# Mutants of an antibody Fv against a DUF433 domain-containing protein

The target was a DUF433 domain-containing protein from a Hyphomicrobiales bacterium.

Target sequence: MRLKKPGRPAALPQIVSNPGVMGGMWVLQGTRVPADTVLAEVQAGTSEAEIHRSYPSLPPRSVEACLLWESLGRP

Starting Fv, with each chain numbered sequentially: VH: EVQLVESGGGLIQPGGSLRLSCAASGLSSDYYMDSWVRQAPGKGLEWVSVLTQFGSINYAGSVKGRFTISRDNSKNTLYLQMNSLRAEDTAVYYCARLDLRDYGYVWGQGTTVTVSS VL: DIQMTQSPSSLSASVGDRVTITCRASQSTRSGLNWYQQKPGKAPKLLIYATSKLQSGVPSRFSGSGSGTDFTLTISSLQPEDFATYYCQQLDSDLTITFGPGTKVDIK

Modelled complex:
């Protein structure tokens, strides 16, 4: 559920792997967008706003989730 | 390369307040998180607080409720508002920026806070 | 919170010696572990990030390894400028940052 008030963050999305989704690749839950795809955009210097425009299925805070997932050591 | 400069330290009595500033300059990625870390005389490093570029905040238990981290993006400046200061808050306070793209840290040179009667 | 220990707490070594410093976390962590060097009166300097990656400008005699709860910083041939205190550091998923207590290295 998207919060409408400024300053109230949505829940941090989960990054999951299911065999029936992208061959078991790690994706943002509820999407077919791999975490690695988002991280590649970050490495290329793409802004968070443009990432969400390019991958509109991404829930809010997906870039933050991917960066934390990467920094905390991939499962 | 980003550079960080702390200011606002000084001598204060117990129960007093200070606001520390950390001015950032130079080139930095848009993906970072900023932290305050302190070091009491002769002691090791102790994390105090963190503020991410996404707005997430956390505090060490020893300062929660007394310290508030914030950032003014128009000035590229991180703040630490310290209230109800205690003798054990005496330390050199560093700000540090973690680049979330390459995980490199940049540190300021520190500002000294002394809490004494 | 993750608690971290370092071993040894201090050591003395000669120029040219191989020095090994160990860091142990109280919980398994999936994040990379950083190593810092701090000289008296100076801010900490990042040496190793993501467990084993060498920061730009840091001499190749420094290396890091480890996984899970156990991590090692190695100085392959100690130099006089390596007199310092060394700290390990981790980032937790709740954005808590934890430092080890430090290892002081004295040069004989």
């Amino acid at each position: 559920m998207r919060l409408k008030k400024p300053g109230r963050p949505a829940a941090l999305p989960q990054i999951v792997s299911n065999p029936g989704v992208m061959g078991g690749m790690w994706v943002l839950q509820g999407t077919r967008v791999p975490a690695d795809t988002v991280l590649a955009e970050v490495q290329a210097g793409t802004s968070e706003a443009e990432i969400h425009r390019s991958y509109p299925s991404l829930p809010p805070r997906s870039v933050e989730a991917c960066l934390l997932w990467e920094s905390l050591g991939r499962p | 390369e980003v550079q960080l400069v702390e200011s606002g330290g000084g001598l204060i009595q117990p129960g007093g307040s200070l606001r520390l500033s950390c001015a950032a300059s130079g080139l930095s990625s848009d993906y970072y998180m900023d932290s305050w870390v302190r070091q009491a005389p002769g002691k090791g490093l102790e994390w105090v607080s963190v503020l991410t570029q996404f707005g997430s905040i956390n505090y060490a238990g020893s300062v929660k409720g007394r310290f508030t981290i914030s950032r003014d993006n128009s000035k590229n400046t991180l703040y630490l508002q310290m209230n109800s200061l205690r003798a054990e808050d005496t330390a050199v306070y560093y700000c540090a920026r973690l680049d979330l793209r390459d995980y490199g840290y940049v540190w300021g040179q520190g500002t000294t806070v002394t809490v004494s009667s | 919170d993750i608690q971290m220990t370092q071993s040894p707490s201090s050591l003395s070594a000669s120029v040219g010696d191989r020095v090994t410093i160990t860091c142990r976390a109280s919980q398994s962590t999936r994040s990379g572990l950083n190593w810092y060097q701090q000289k008296p009166g100076k801010a900490p300097k990042l040496l190793i990030y993501a467990t084993s990656k060498l920061q730009s400008g840091v001499p190749s005699r420094f290396s890091g390894s480890g996984s899970g709860t156990d991590f090692t910083l190695t100085i392959s041939s100690l130099q006089p400028e390596d007199f310092a205190t060394y700290y390990c550091q981790q980032l937790d998923s709740d954005l808590t940052i934890t430092f080890g207590p430090g290892t002081k290295v004295d040069i004989k």

All structures and changes in binding were computed rather than measured.

## 1. Heavy-chain F54K

F54K replaced a heavy-chain CDR-H2 ring that lay against target Glu48, Val63, Glu64 and Leu67. The mutant was predicted to be less able to bind the target. It could not be placed reliably, but lysine probably covered this partly nonpolar patch poorly, despite the nearby glutamates.

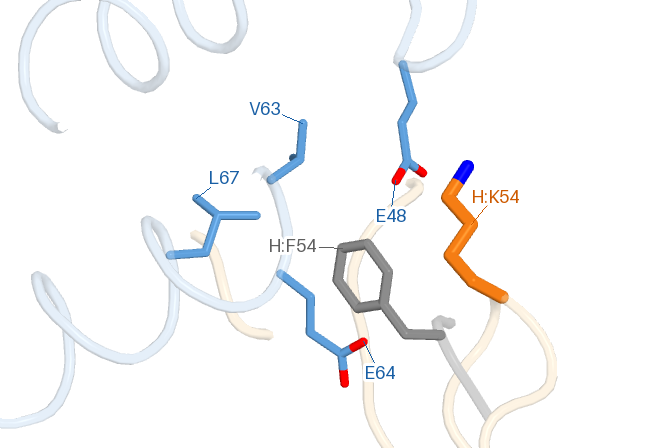
Heavy-chain F54K, with the old side chain in gray, the new one in orange and target Glu48, Val63, Glu64 and Leu67 in blue. The close-ups each come from a single predicted structure, whose polar contacts are dashed; the description keeps to bonds found in a majority of the models.

## 2. Heavy-chain R101Y

R101Y removed a heavy-chain CDR-H3 arginine that touched target Val42 and hydrogen-bonded to the Gln43 backbone. Computed binding was worse than that of the running best, still the starting design. No dependable structure emerged; a rigid ring may have fitted poorly here.

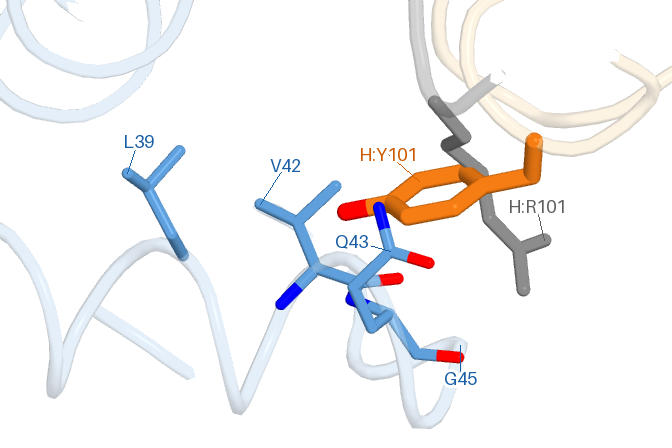
Heavy-chain R101Y, laid onto the earlier design's pose, with target Leu39, Val42, Gln43 and Gly45.

## 3. Light-chain S93M

S93M lengthened a light-chain CDR-L3 residue that contacted target Leu72. By the model's reckoning, this mutant bound more strongly than the running best, which it replaced. Met93 reached target Ala65, Leu68 and Trp69 as well as Leu72, while the pose shifted and heavy-chain Tyr31 lost a hydrogen bond to the target Thr46 backbone. Burying more hydrophobic helix surface probably outweighed that loss.

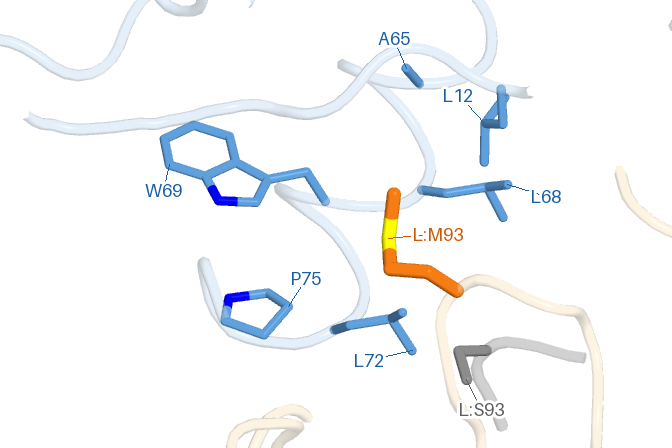
Light-chain S93M with target Leu12, Ala65, Leu68, Trp69, Leu72 and Pro75.

## 4. Heavy-chain F54V and light-chain M93F

Heavy-chain F54V removed the ring on target Glu48, Val63, Glu64 and Leu67, and light-chain M93F replaced the methionine on target Ala65, Leu68, Trp69 and Leu72. Adding both was expected to make binding much weaker. The binding geometry was uncertain, and neither mutation could be blamed individually.

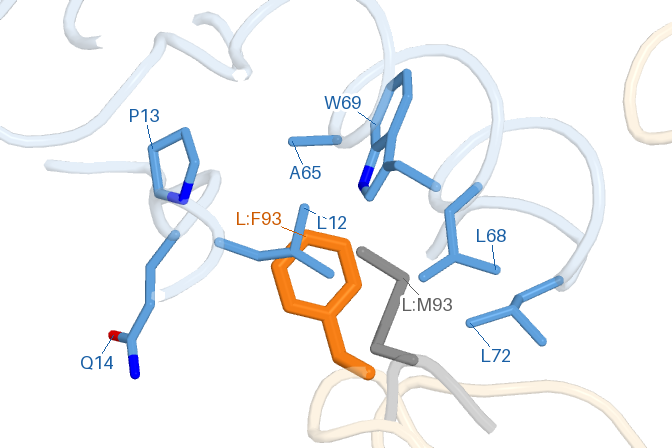
Light-chain M93F with target Leu12, Ala65, Leu68, Trp69 and Leu72.

## 5. Light-chain R30N

R30N shortened a light-chain CDR-L1 residue that by then rested on target Pro75. The mutant was predicted to be better able to bind and became the running best. Asn30 kept that contact, while light-chain Gly32 lost a backbone hydrogen bond with target Leu72. These contacts did not explain the gain.

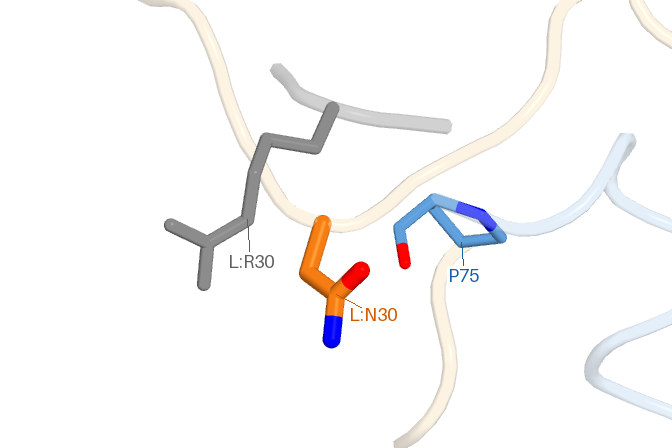
Light-chain R30N beside target Pro75.

## 6. Light-chain G32P

G32P replaced a light-chain CDR-L1 glycine that only grazed target Leu72. Modelled binding was far worse than that of the running best. The complex could not be predicted with confidence; the loop may have needed glycine's small size or backbone freedom.

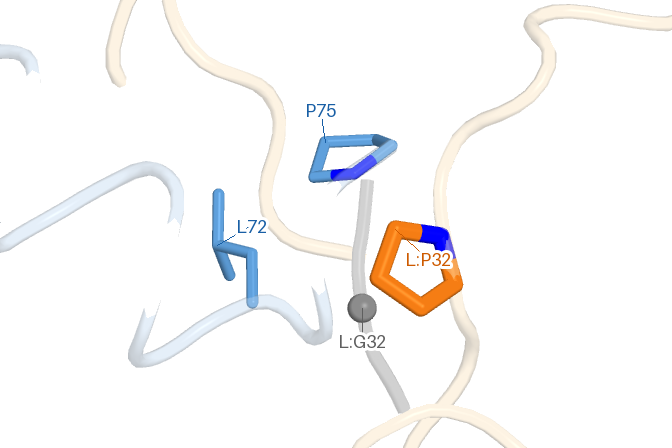
Light-chain G32P with target Leu72 and Pro75.

## 7. Light-chain G32V and M93Y

Light-chain G32V and M93Y enlarged, respectively, the glycine skirting target Leu72 and the methionine on target Ala65, Leu68, Trp69 and Leu72. The model rated this mutant a much weaker binder than the running best. Its contacts were unresolved, and crowding at either site could have been responsible.

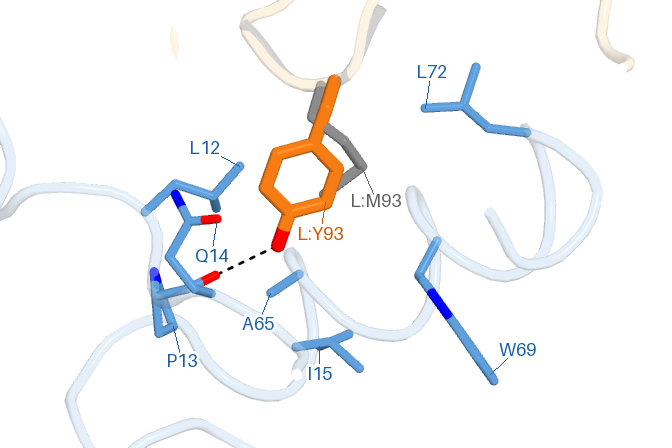
Light-chain M93Y with target Leu12, Ile15, Ala65, Trp69 and Leu72.

## 8. Light-chain L91V

L91V shortened a light-chain CDR-L3 leucine lying against target Leu72. The mutation was expected to weaken binding. Val91 kept the contact in a shifted pose, heavy-chain Leu100 reached target Leu68, and light-chain Gly32 regained its backbone hydrogen bond with target Leu72. These additions apparently did not compensate for the smaller hydrophobic side chain.

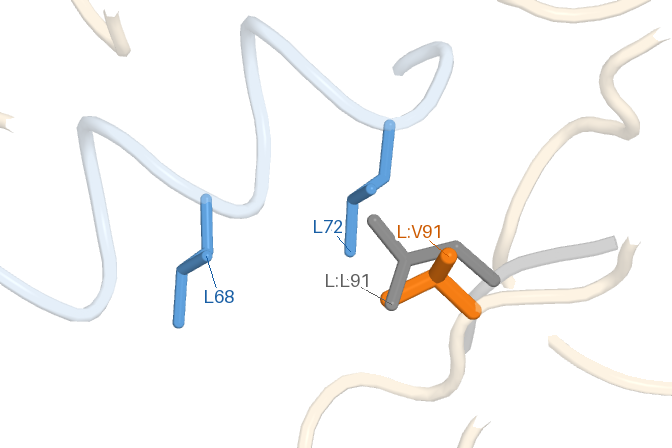
Light-chain L91V with target Leu68 and Leu72.

## 9. Heavy-chain L98F and D102S

L98F and D102S changed heavy-chain CDR-H3 residues that had no consistent contact with the target. The mutant was predicted to be better able to bind, and both mutations were kept. Phe98 reached target Ser71, whereas Ser102 still made no lasting contact. The ring may have extended the interface, but its effect was not separated from that of removing the charge.

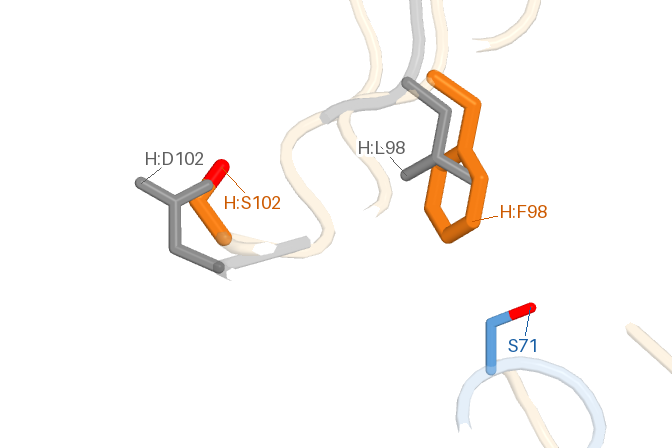
Heavy-chain L98F and D102S with target Ser71.

## 10. Heavy-chain F54L

Heavy-chain F54L substituted leucine for the ring covering target Glu48, Val63, Glu64 and Leu67. Computed binding fell below that of the running best. Leu54 still touched both target glutamates but lost Val63 and Leu67. Together with the lysine mutant, this suggested that the site needed the ring's breadth as well as its hydrophobicity.

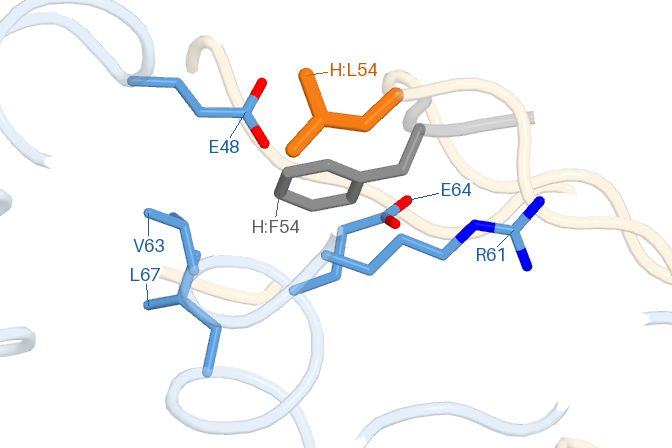
Heavy-chain F54L with target Glu48, Arg61, Val63, Glu64 and Leu67.

## 11. Light-chain G32P

Light-chain G32P, at the glycine brushing target Leu72, was repeated with heavy-chain Phe98 and Ser102 present. By the model's estimate, the mutant was a far weaker binder than the running best. No reliable arrangement was found, and the altered CDR-H3 apparently did not help accommodate proline.

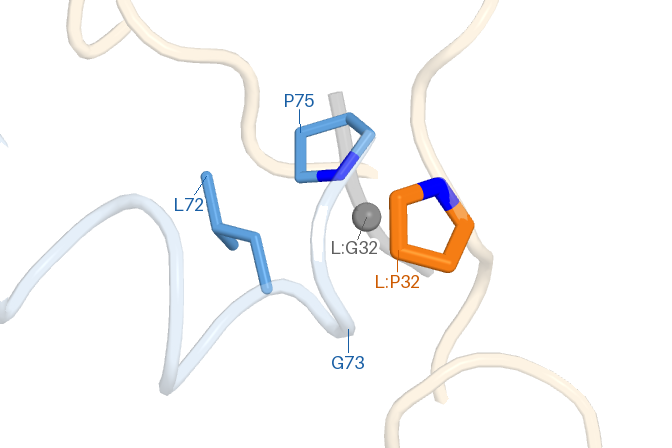
Light-chain G32P with target Leu72, Gly73 and Pro75.

## 12. Light-chain M93V

Light-chain M93V replaced the methionine spanning target Ala65, Leu68, Trp69 and Leu72. This mutation was expected to weaken binding greatly. Although its contacts could not be assigned, the short, branched valine probably lacked methionine's reach and flexibility.

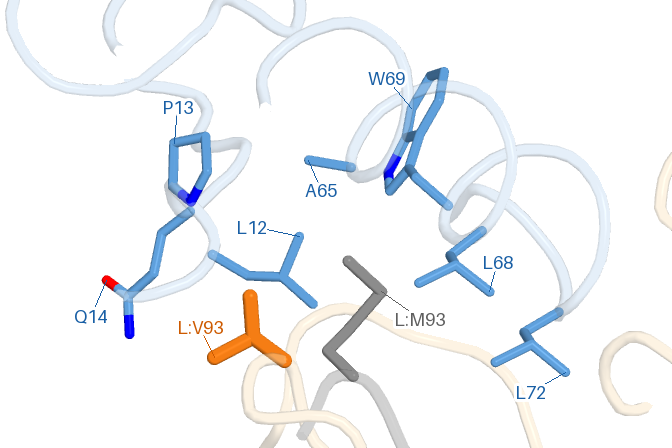
Light-chain M93V with target Leu12, Ala65, Leu68, Trp69 and Leu72.

## 13. Heavy-chain R101I and light-chain L91F

Heavy-chain R101I replaced an arginine that now only skimmed target Val42 and Gln43, and light-chain L91F enlarged the leucine on target Leu72. The mutant was predicted to be better able to bind and was carried forward. Ile101 lightly touched target Val42, Gln43 and Leu67, Phe91 stayed on target Leu72, and heavy-chain Thr52 lost a hydrogen bond to target Glu64. Fuller coverage of Leu72 would fit the opposite result with Val91, although neither mutation was tested alone.

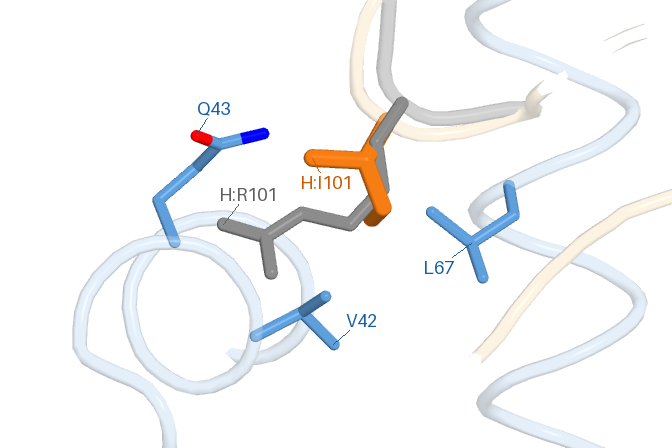
Heavy-chain R101I with target Val42, Gln43 and Leu67.

## 14. Heavy-chain L100A

L100A truncated a heavy-chain CDR-H3 leucine seated against target Leu67. Predicted binding was far worse than that of the running best. The structure was uncertain, but a methyl group probably could not maintain the leucine-to-leucine packing.

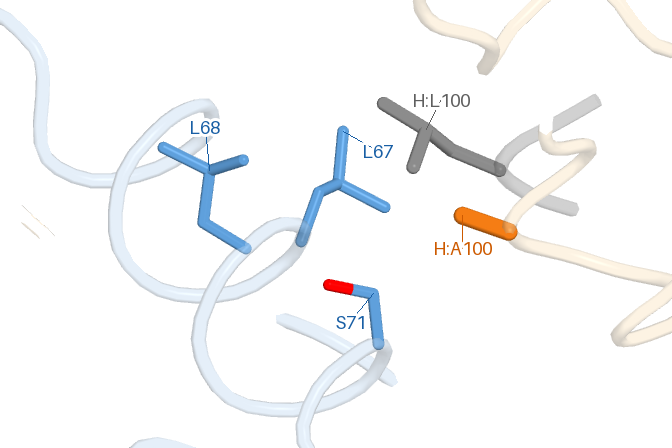
Heavy-chain L100A with target Leu67, Leu68 and Ser71.

## 15. Light-chain G32P

Light-chain G32P again replaced the glycine grazing target Leu72, now alongside heavy-chain Ile101 and light-chain Phe91. The model judged the mutant a much weaker binder than the running best. This time Pro32 settled against target Leu72, while light-chain Ala50 in CDR-L2 lost its contact there. Proline may therefore have disturbed the surrounding packing.

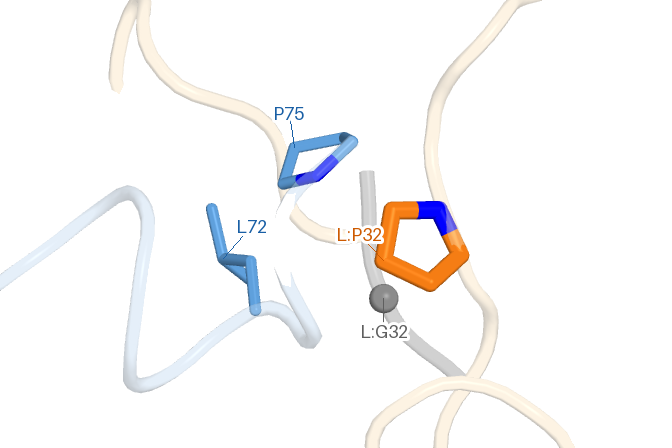
Light-chain G32P beside target Leu72 and Pro75.

## 16. Heavy-chain F98L and light-chain G32P

Heavy-chain F98L reverted the phenylalanine on target Ser71, and light-chain G32P replaced the glycine just touching target Leu72. Together they were expected to make binding far weaker. Leu98 had no consistent contact, Pro32 again took over from light-chain Ala50 at target Leu72, and heavy-chain Thr52 regained its hydrogen bond to target Glu64. Because proline alone was already very damaging, the reversion's cost remained unknown.

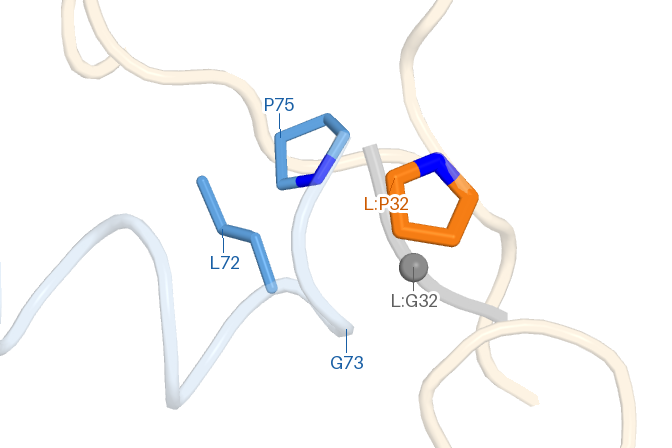
Light-chain G32P beside target Leu72, Gly73 and Pro75.

## 17. Light-chain G32D

Light-chain G32D placed aspartate where glycine had marginal contact with target Leu72. The mutant was predicted to be much less able to bind. No trustworthy pose emerged. As with proline, limited space or backbone strain was a plausible cause, perhaps compounded by a charge beside the target leucine.

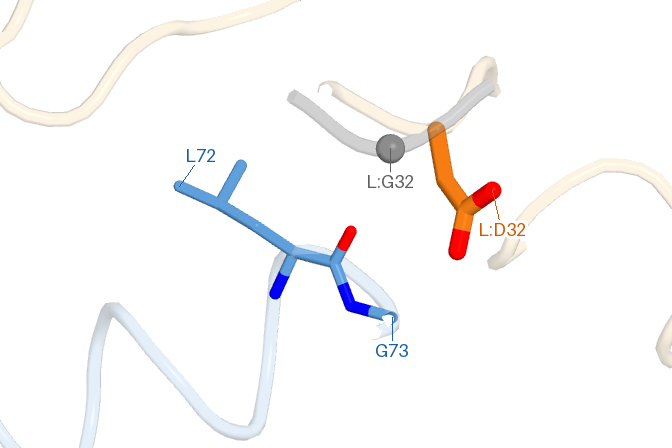
Light-chain G32D with target Leu72 and Gly73.

## Final design and target preferences

Mutant 13 was the overall best, carrying heavy-chain L98F, R101I and D102S and light-chain R30N, L91F and S93M. It had a confidently modelled interface and was predicted to bind far better than the starting design.

Final sequence: VH: EVQLVESGGGLIQPGGSLRLSCAASGLSSDYYMDSWVRQAPGKGLEWVSVLTQFGSINYAGSVKGRFTISRDNSKNTLYLQMNSLRAEDTAVYYCARFDLISYGYVWGQGTTVTVSS VL: DIQMTQSPSSLSASVGDRVTITCRASQSTNSGLNWYQQKPGKAPKLLIYATSKLQSGVPSRFSGSGSGTDFTLTISSLQPEDFATYYCQQFDMDLTITFGPGTKVDIK

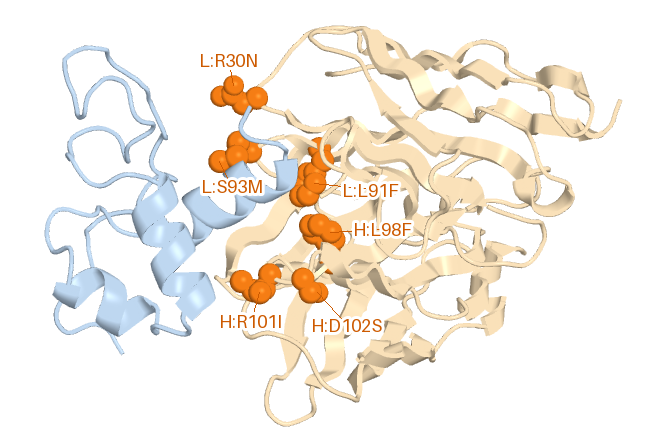
The final complex, with the target in pale blue, the binder in pale orange and side chains differing from the start as orange spheres.

The predictions favored hydrophobic coverage of the target helix from Val63 to Leu72. At one end, heavy-chain position 54 preferred phenylalanine to leucine or lysine, and heavy-chain position 100 needed leucine's bulk against target Leu67. Toward the other, the long, flexible light-chain Met93 spanned target Ala65, Leu68, Trp69 and Leu72 and also reached Leu12. Asparagine outperformed arginine at light-chain position 30, whereas heavy-chain Phe98 and light-chain Phe91 were favored only within paired mutations. Heavy-chain Tyr31 and Tyr103 and light-chain Ala50 and Leu95 added packing, and heavy-chain Ser56 hydrogen-bonded to target Arg61 and Glu64, but none of these was varied.

The predictions also favored keeping light-chain Gly32 despite its minimal contact, avoiding tyrosine at heavy-chain position 101, and treating aromatics at light-chain position 93 cautiously, since both mutants containing them fared poorly but carried another mutation. Above all, they disfavored shortening the hydrophobic side chains at heavy-chain positions 54 and 100 and light-chain positions 91 and 93.